The target is a putative endoribonuclease L-PSP from Enterobacterales. The site is a largely helical surface, flanked by loops, where a small hydrophobic patch lies among charged side chains. The binder is a 121-residue nanobody.

Target sequence: MTKTSITTNKLATPAGPFPAAATFQNLAFISGQVGQDPATGKLVGDSLTEQAHQALRNLFVATEAAGGNKDTIVKINCYLLTMDDFASFNEVYKTYFEPGQCPARTCVAVYQLPLGAKVEVEAIATRDTNV

Starting binder: AVQLQASGGGFVQPGGSLRLSCAASGFSLEFYLMGWFRQAPGKEREFVSSITYIFRTTNYADSVKGRFTISRDNSKNTVYLQMNSLRAEDTATYYCAKLLRKTSPSGASYWGQGTQVTVSS

Computed backbone of the complex, before any changes:
Amino acid sequence: MTKTSITTNKLATPAGPFPAAATFQNLAFISGQVGQDPATGKLVGDSLTEQAHQALRNLFVATEAAGGNKDTIVKINCYLLTMDDFASFNEVYKTYFEPGQCPARTCVAVYQLPLGAKVEVEAIATRDTNV
Amino acid sequence: AVQLQASGGGFVQPGGSLRLSCAASGFSLEFYLMGWFRQAPGKEREFVSSITYIFRTTNYADSVKGRFTISRDNSKNTVYLQMNSLRAEDTATYYCAKLLRKTSPSGASYWGQGTQVTVSS
């Protein structure tokens, strides 16, 4: 059984040596996503809200490229620059998941994020292995 | 309230065509796998077709390949099933669903209300 690296042209070119996701069997490990505009590679704006919307949408693009979808995400890790943004982040976050269908979640504050982002998200999802 | 509403069913002669629509209200279809199932009287619900959100990757049951085409219009929050070359065995109630998996009724996370398709000579 082999690990497979997943790339897609629907996300910004990676700034480093990592794919959009890596898959093993029925699991997909989605690389951390920040609020980059897929076309420009720059952060979509200065606000937590703008960046959170784009980061989550980038996460879902990578998830689908890996053979999953929003319903098959089982865990999301969320990284904020400050927990002062926690309420604002949750207001954005809840628009993407149905009540009762949320994945497990960790949310913590970190010292810095790539590109000076205010939020980064990563996920683990299940995937269809049939073609 | 959250709803998936299937419509566009009806009576049609063998060889005819119908186009089914599934519109979501109260929630967005963005980033969800969507699909169609059907159920004839006395039979279990069976998979018909599915489509992904970003890449528009489609899957079809063998019994409908080449005759049915699934599509989606994400700006209208709607999924479609174009059914051509209809046969009597296509007679069923057709349901749209939000899916976890491409091909299993047990993989549907939310079901819409159905629309009846009757193919009769």

Numbering is sequential along each chain, with no antibody scheme applied. Every verdict on binding is a prediction from a modelled interface, so neither structures nor outcomes were measured.

In the starting binder's CDR1, E30 formed a salt bridge with target R57, F31 lay against target R57, F60 and K70, and Y32 covered target K70 and D71. CDR2 surrounded target E64 with hydrogen bonds, while CDR3 reached target D71 and D128. This design served as the first lead.

Trial 1 swapped in F31T, T52V and I54L, and the binder ended up far weaker in the prediction. Threonine removed the aromatic ring from CDR1, valine removed the hydroxyl that bonded to target E64, and leucine reshaped a CDR2 side chain beside target K10 and V61. No reliable pose emerged, and the blame could not be divided among the three.

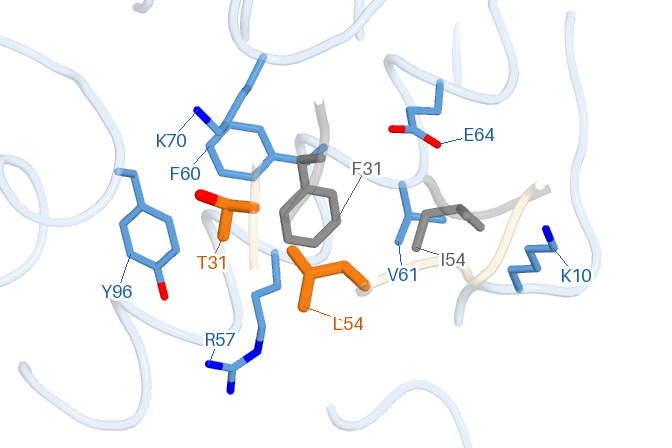
F31T and I54L near target K10, R57, F60, V61, E64 and K70, with old side chains gray, new ones orange and target residues blue. These views use one predicted model apiece and draw its polar contacts as dashes; the text goes by what most predictions agree on, which may be fewer bonds.

In trial 2, the F31I variant was set against the current lead, and its predicted binding was far inferior. Phenylalanine had rested on target R57, F60 and K70, with a backbone hydrogen bond to K70. The isoleucine variant could not be placed with confidence, which suggested that hydrophobicity alone was not enough here.

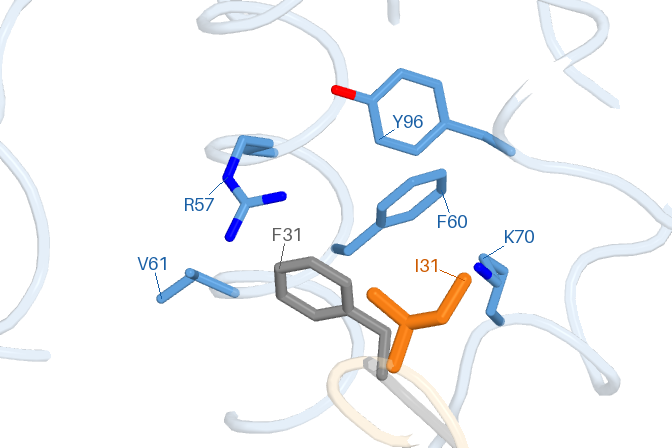
F31I laid onto the earlier design's pose, near target R57, F60, V61 and K70.

With F31V in trial 3, the binder likely ranked far below the current lead. Its placement was again uncertain. Valine, like isoleucine and threonine, branches close to the backbone, and probably lacked the reach and flat face needed to cover target F60 and the long side chains beside it.

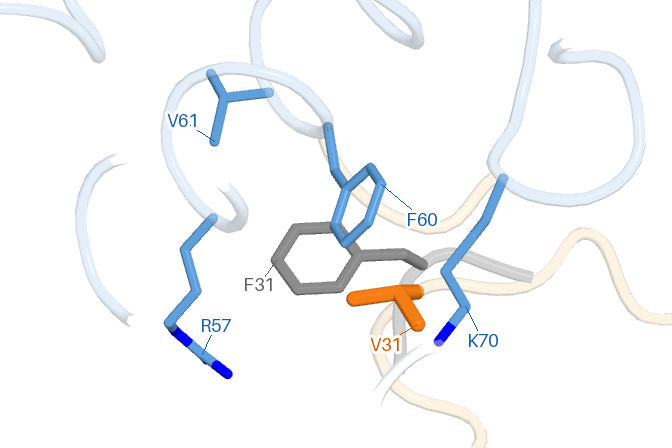
F31V laid onto the earlier design's pose, near target R57, F60, V61 and K70.

Trial 4 gave reason to expect that F27N and Y32R made binding much weaker. Both removed CDR1 rings: F27 had only grazed target E98, whereas Y32 had leaned on target K70 and D71. Arginine might have been unwelcome near that lysine, but without a trustworthy pose this remained a guess.

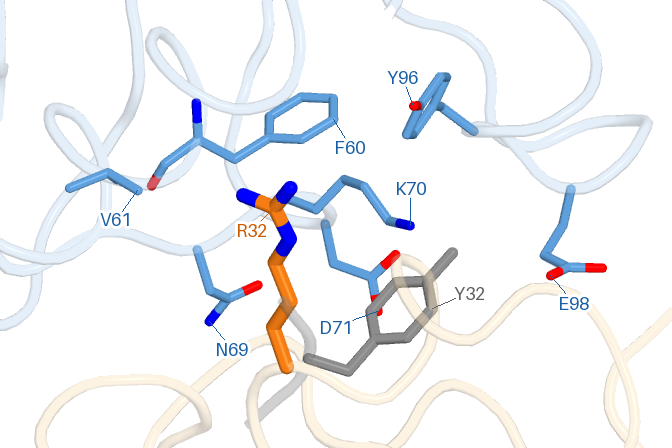
Y32R laid onto the earlier design's pose, near target K70, D71 and E98.

Put simply, K102R in trial 5 was predicted to make the binder stick more tightly. The CDR3 lysine had lain against target D128. Arginine kept the backbone hydrogen bond to that residue, while contacting target G67 and bonding to the backbone of target E64. Its longer reach and extra hydrogen bond donors plausibly helped. This variant became the current lead.

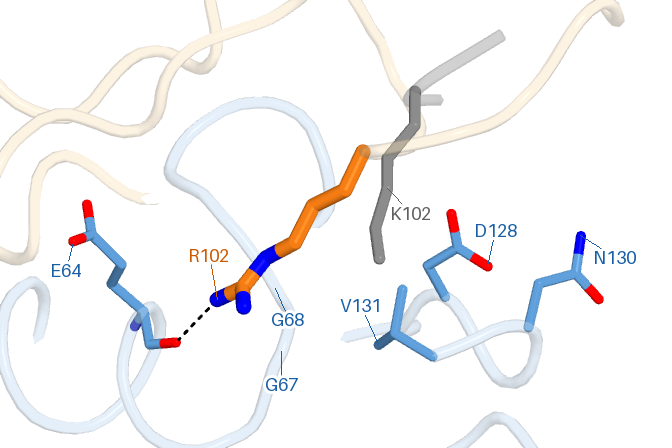
K102R with target E64, G67, D128 and V131.

Trial 6 modified the binder through I54V, L100Y and R101F, and its predicted affinity rose. Valine preserved the CDR2 contacts with target K10, V61 and E64. In CDR3, position 100 traded a backbone hydrogen bond to target N69 for packing against target D71, and F101 settled onto target D128, which arginine had only brushed. Binder E30 lost a backbone bond to target K70. Better CDR3 packing may have outweighed the losses, though no mutation was isolated. All three were carried forward.

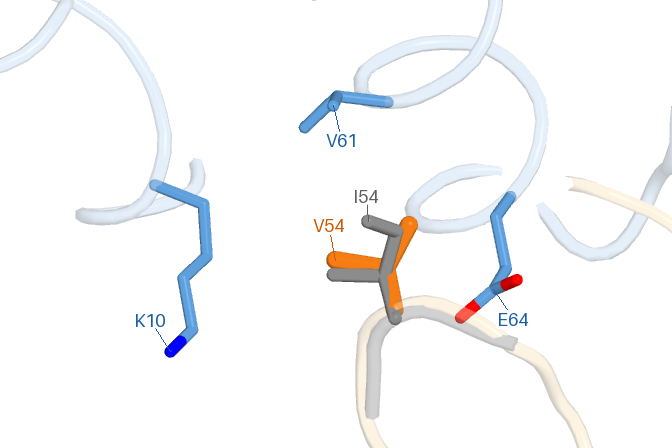
I54V with target K10, V61 and E64.

Swapping in K98H for trial 7 left a far weaker predicted binder. The lysine at the base of CDR3 had formed a salt bridge with target D71. Histidine, shorter and mostly neutral, hardly reached that aspartate, and binder S109 lost its hydrogen bond to it too. This single mutation suggested that a long, positive side chain mattered here.

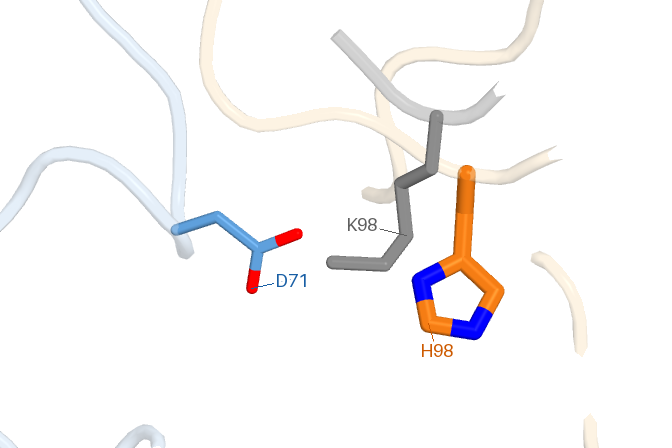
K98H with target D71.

Trial 8 compared the Y32T and Y100L variant with the current lead, and its computed binding was superior. Threonine largely withdrew from target K70 and D71, while the restored leucine fitted against target D71 and T72 and made a backbone hydrogen bond to target N69. Binder K98 now packed against D71 too, although near the like charge of target K70. Binder F31 and S109 lost hydrogen bonds, and V54 lost contact with target K10. A smaller residue 32 may have made room for CDR3. The pair was kept in the new lead.

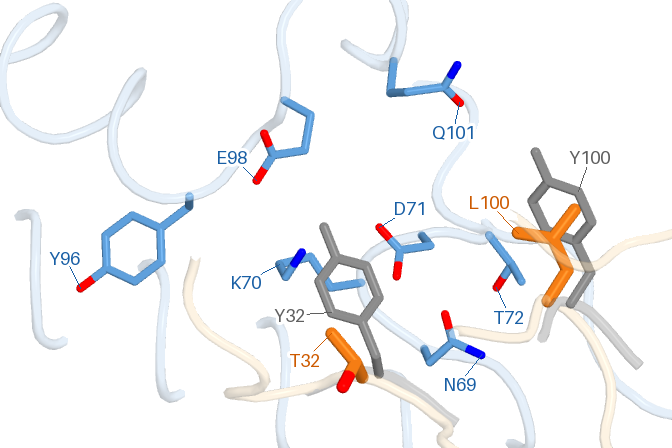
Y100L and Y32T with target N69, K70, D71 and T72.

With E30D, Y53F and F55R, trial 9 likely fell far below the current lead as a binder. Aspartate shortened the side chain that paired with target R57, and arginine put a charge where F55 had covered target K10, E64 and A65. Y53 had bonded to E64 through its backbone only. Repulsion from K10 was plausible, but there was no dependable pose to check.

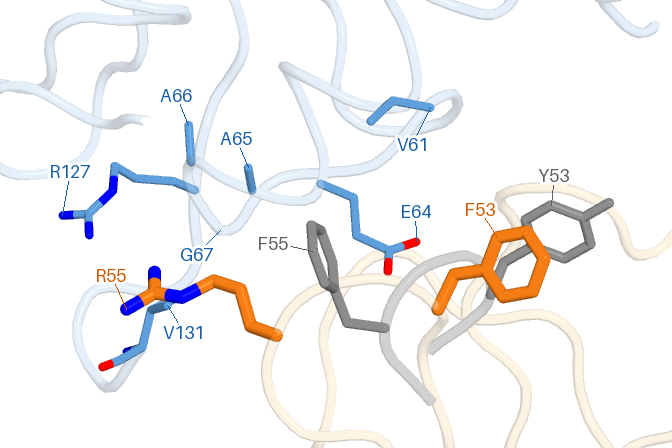
F55R and Y53F laid onto the earlier design's pose, near target V61, E64 and A65.

In trial 10, F27Y, F31W and L99N were expected to weaken binding. Tyrosine gained packing on target E98, and tryptophan kept the old ring's partners while adding target V61 and a backbone bond to target K70. Position 99 stayed marginal. However, binder E30 lost its salt bridge to target R57, and binder F101 left target T72. The bulkier ring may have disturbed its neighbours, though its effect was not isolated.

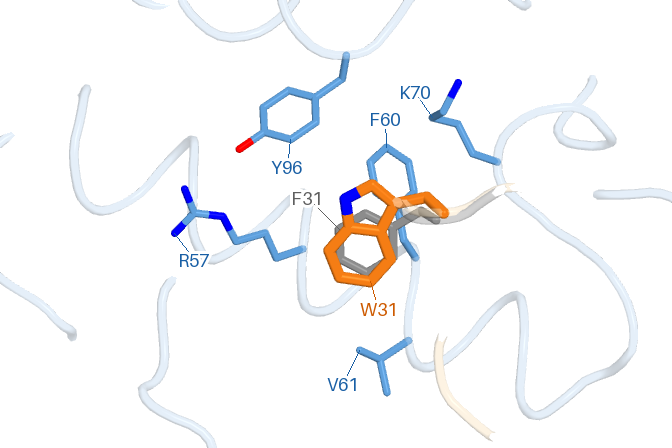
F31W with target R57, F60, V61 and K70.

In short, F31D, R56K and L100V in trial 11 made the modelled binder stick far less tightly. No convincing pose was found. Binder R56 had scarcely met target E64, while valine shortened a side chain resting on target D71 and T72. Given the single mutations at 31, replacing that ring with a small acid was the likeliest cause.

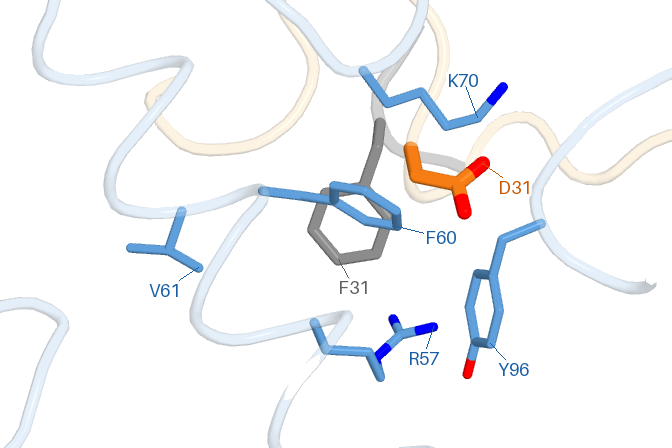
F31D with target R57, F60, V61 and K70.

Trial 12 altered the binder through F55M, R102T and Y110A, and computed affinity fell sharply. Methionine still touched target K10 and A65 but no longer packed against target E64. Threonine hydrogen bonded to target D128 but could not keep the salt bridge that R102 made in the current lead. Alanine gave up the CDR3 tyrosine's hydrogen bond and packing with target E98. Any of these losses could have contributed.

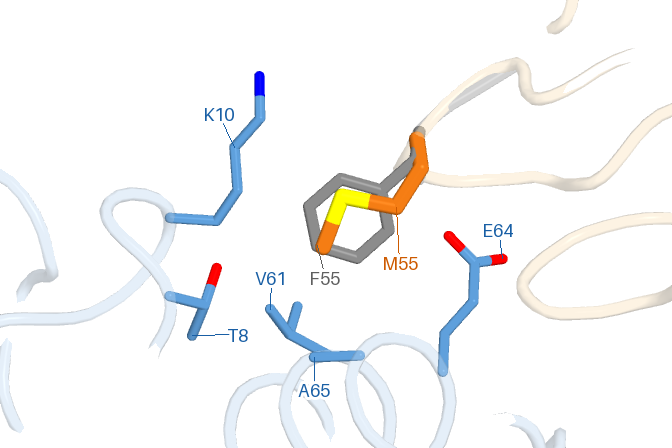
F55M with target K10, E64 and A65.

Trial 13 swapped in T32Q, and the binder came out weaker in the prediction. Glutamine, like threonine, only skimmed target K70 and D71, so its own contacts explained little. Binder K98 was no longer close to K70 but also lost its packing against D71, hinting that a longer residue 32 interfered indirectly.

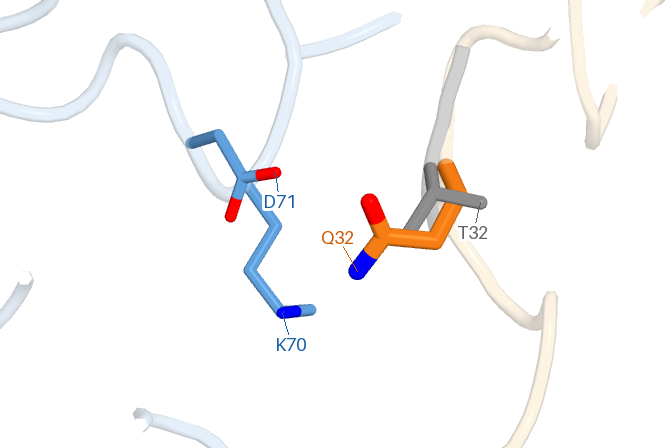
T32Q with target K70 and D71.

Set against the current lead in trial 14, the L100S and R102L variant showed inferior predicted binding. L100 had engaged target N69, D71 and T72, and R102 had a salt bridge with target D128 and a hydrogen bond to the backbone of target N130. Neither replacement held a lasting contact. Serine was presumably too small, and leucine could not supply the arginine's polar interactions.

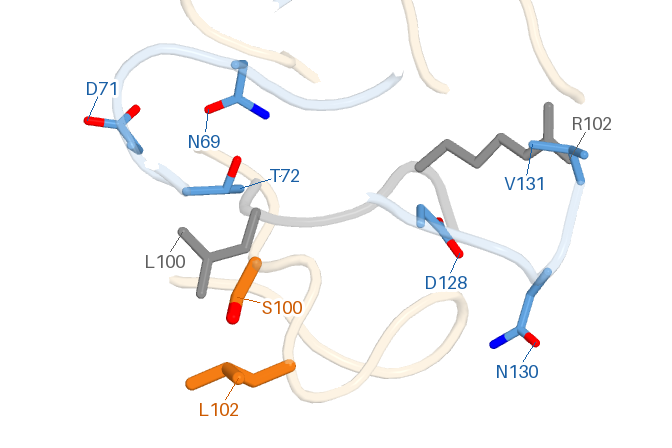
L100S and R102L with target N69, D71, T72, D128 and N130.

With T52G, Y53F and F55D in trial 15, the binder likely ranked far beneath the current lead. Glycine removed the side chain bonded to target E64, and aspartate replaced a packing ring with a negative charge beside that same glutamate. Both seemed unfavourable for CDR2, but the pose was too uncertain to confirm either explanation.

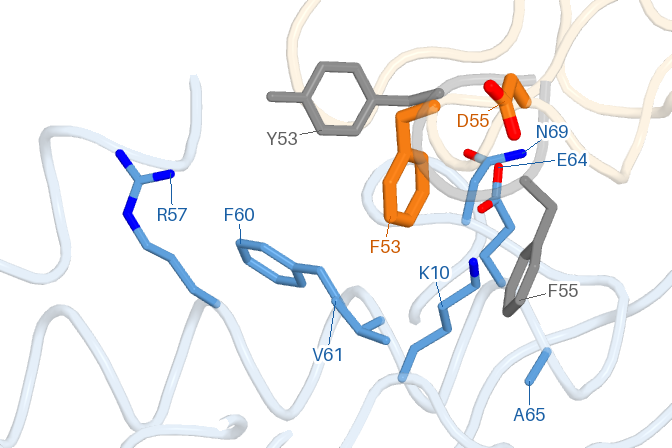
F55D and Y53F with target K10, V61, E64 and A65.

For trial 16, there was reason to expect that V54L, F55D and L100Y made binding far weaker. Leucine and tyrosine retained their predecessors' contacts, with leucine adding target K10. Aspartate kept the backbone bond to target E64 but lost the ring's packing and brought like charges together, while binder T52 let go of E64 altogether. The contacts pointed toward F55D without proving it responsible.

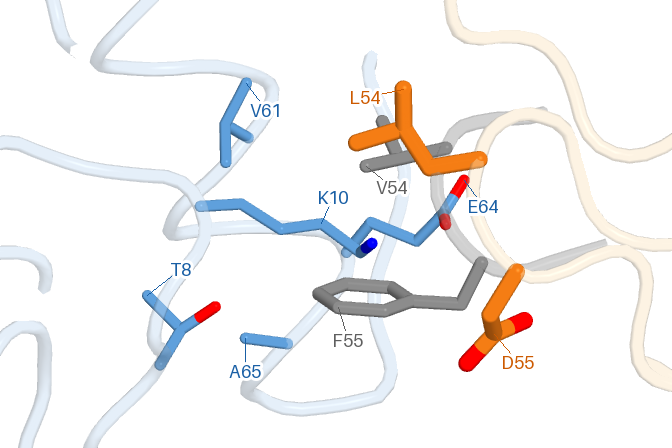
V54L and F55D with target K10, V61, E64 and A65.

Put simply, F27I, Y53D and F101R in trial 17 were predicted to tighten binding. Isoleucine packed against target E98, which phenylalanine had hardly reached, and D53 kept the backbone bond to target E64. The restored R101 exchanged packing on target T72, R127 and D128 for a salt bridge with D128. Binder V54 also regained target K10, and binder R102 picked up target V131. Charge pairing may have helped, but the credit belonged to the set, which became the current lead.

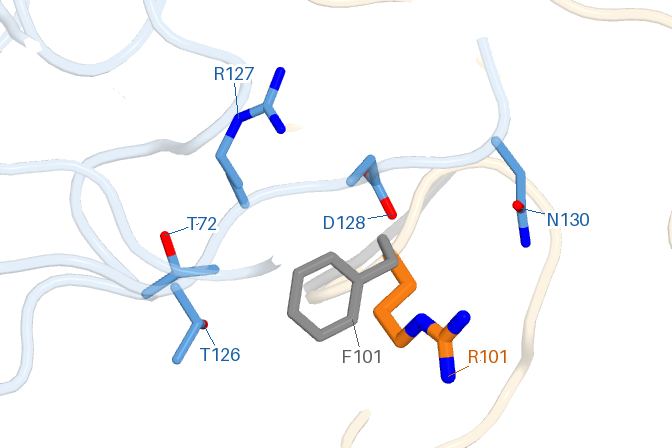
F101R with target T72, R127 and D128.

Trial 18 changed the binder through I27R and L33Y, and its predicted affinity fell. Arginine added a salt bridge with target E98 and a bond to the backbone of target T95. The CDR1 tyrosine lay against target E64 and N69 and bonded to the backbone of target G68. Binder T52 lost its packing on E64, but with so much gained, the contacts did not readily explain the decline.

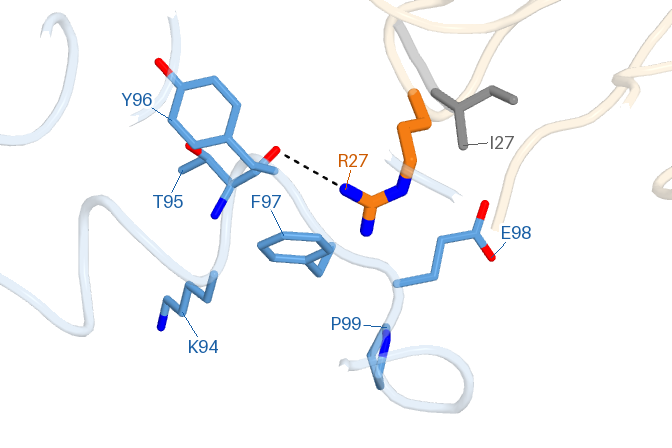
I27R with target T95, Y96 and E98.

The best design overall came from trial 17. It differed from the start by F27I, Y32T, Y53D, I54V and K102R, had a confidently modelled interface, and was predicted to bind far better.

Final binder: AVQLQASGGGFVQPGGSLRLSCAASGISLEFTLMGWFRQAPGKEREFVSSITDVFRTTNYADSVKGRFTISRDNSKNTVYLQMNSLRAEDTATYYCAKLLRRTSPSGASYWGQGTQVTVSS

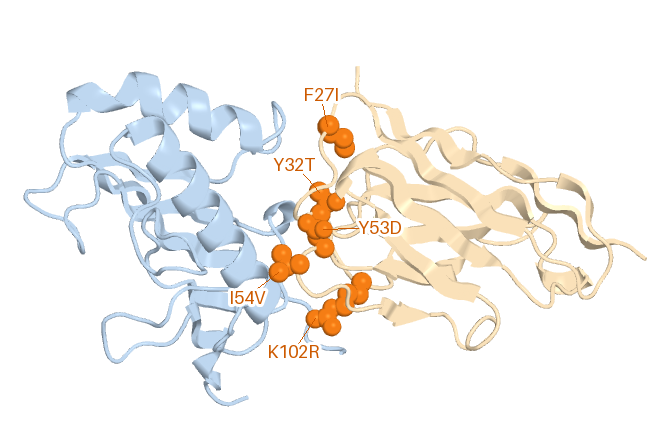
The whole final complex, with the target pale blue, the binder pale orange and side chains that differ from the start as orange spheres.

For this target, the predictions favored phenylalanine at binder position 31, against target R57, F60 and K70, and lysine at 98, paired with target D71. Single mutations supported both, as well as arginine over lysine at 102, near target D128, and threonine over glutamine at 32.

On the less direct evidence of combined mutations, they favored a CDR2 that held target E64 through the T52 hydroxyl and the backbone of 53 to 55, with a compact hydrophobe at 54 and phenylalanine at 55. Around that core, the preferred binder placed E30 by target R57, L100 on target D71 and T72, R101 by target D128, and I27 and Y110 on target E98.

The predictions argued against small, branched or acidic residues at binder position 31, histidine at 98, either charge at 55, and combinations that stripped CDR3 of its contacts. Extra contacts from bulkier side chains did not reliably improve predicted binding.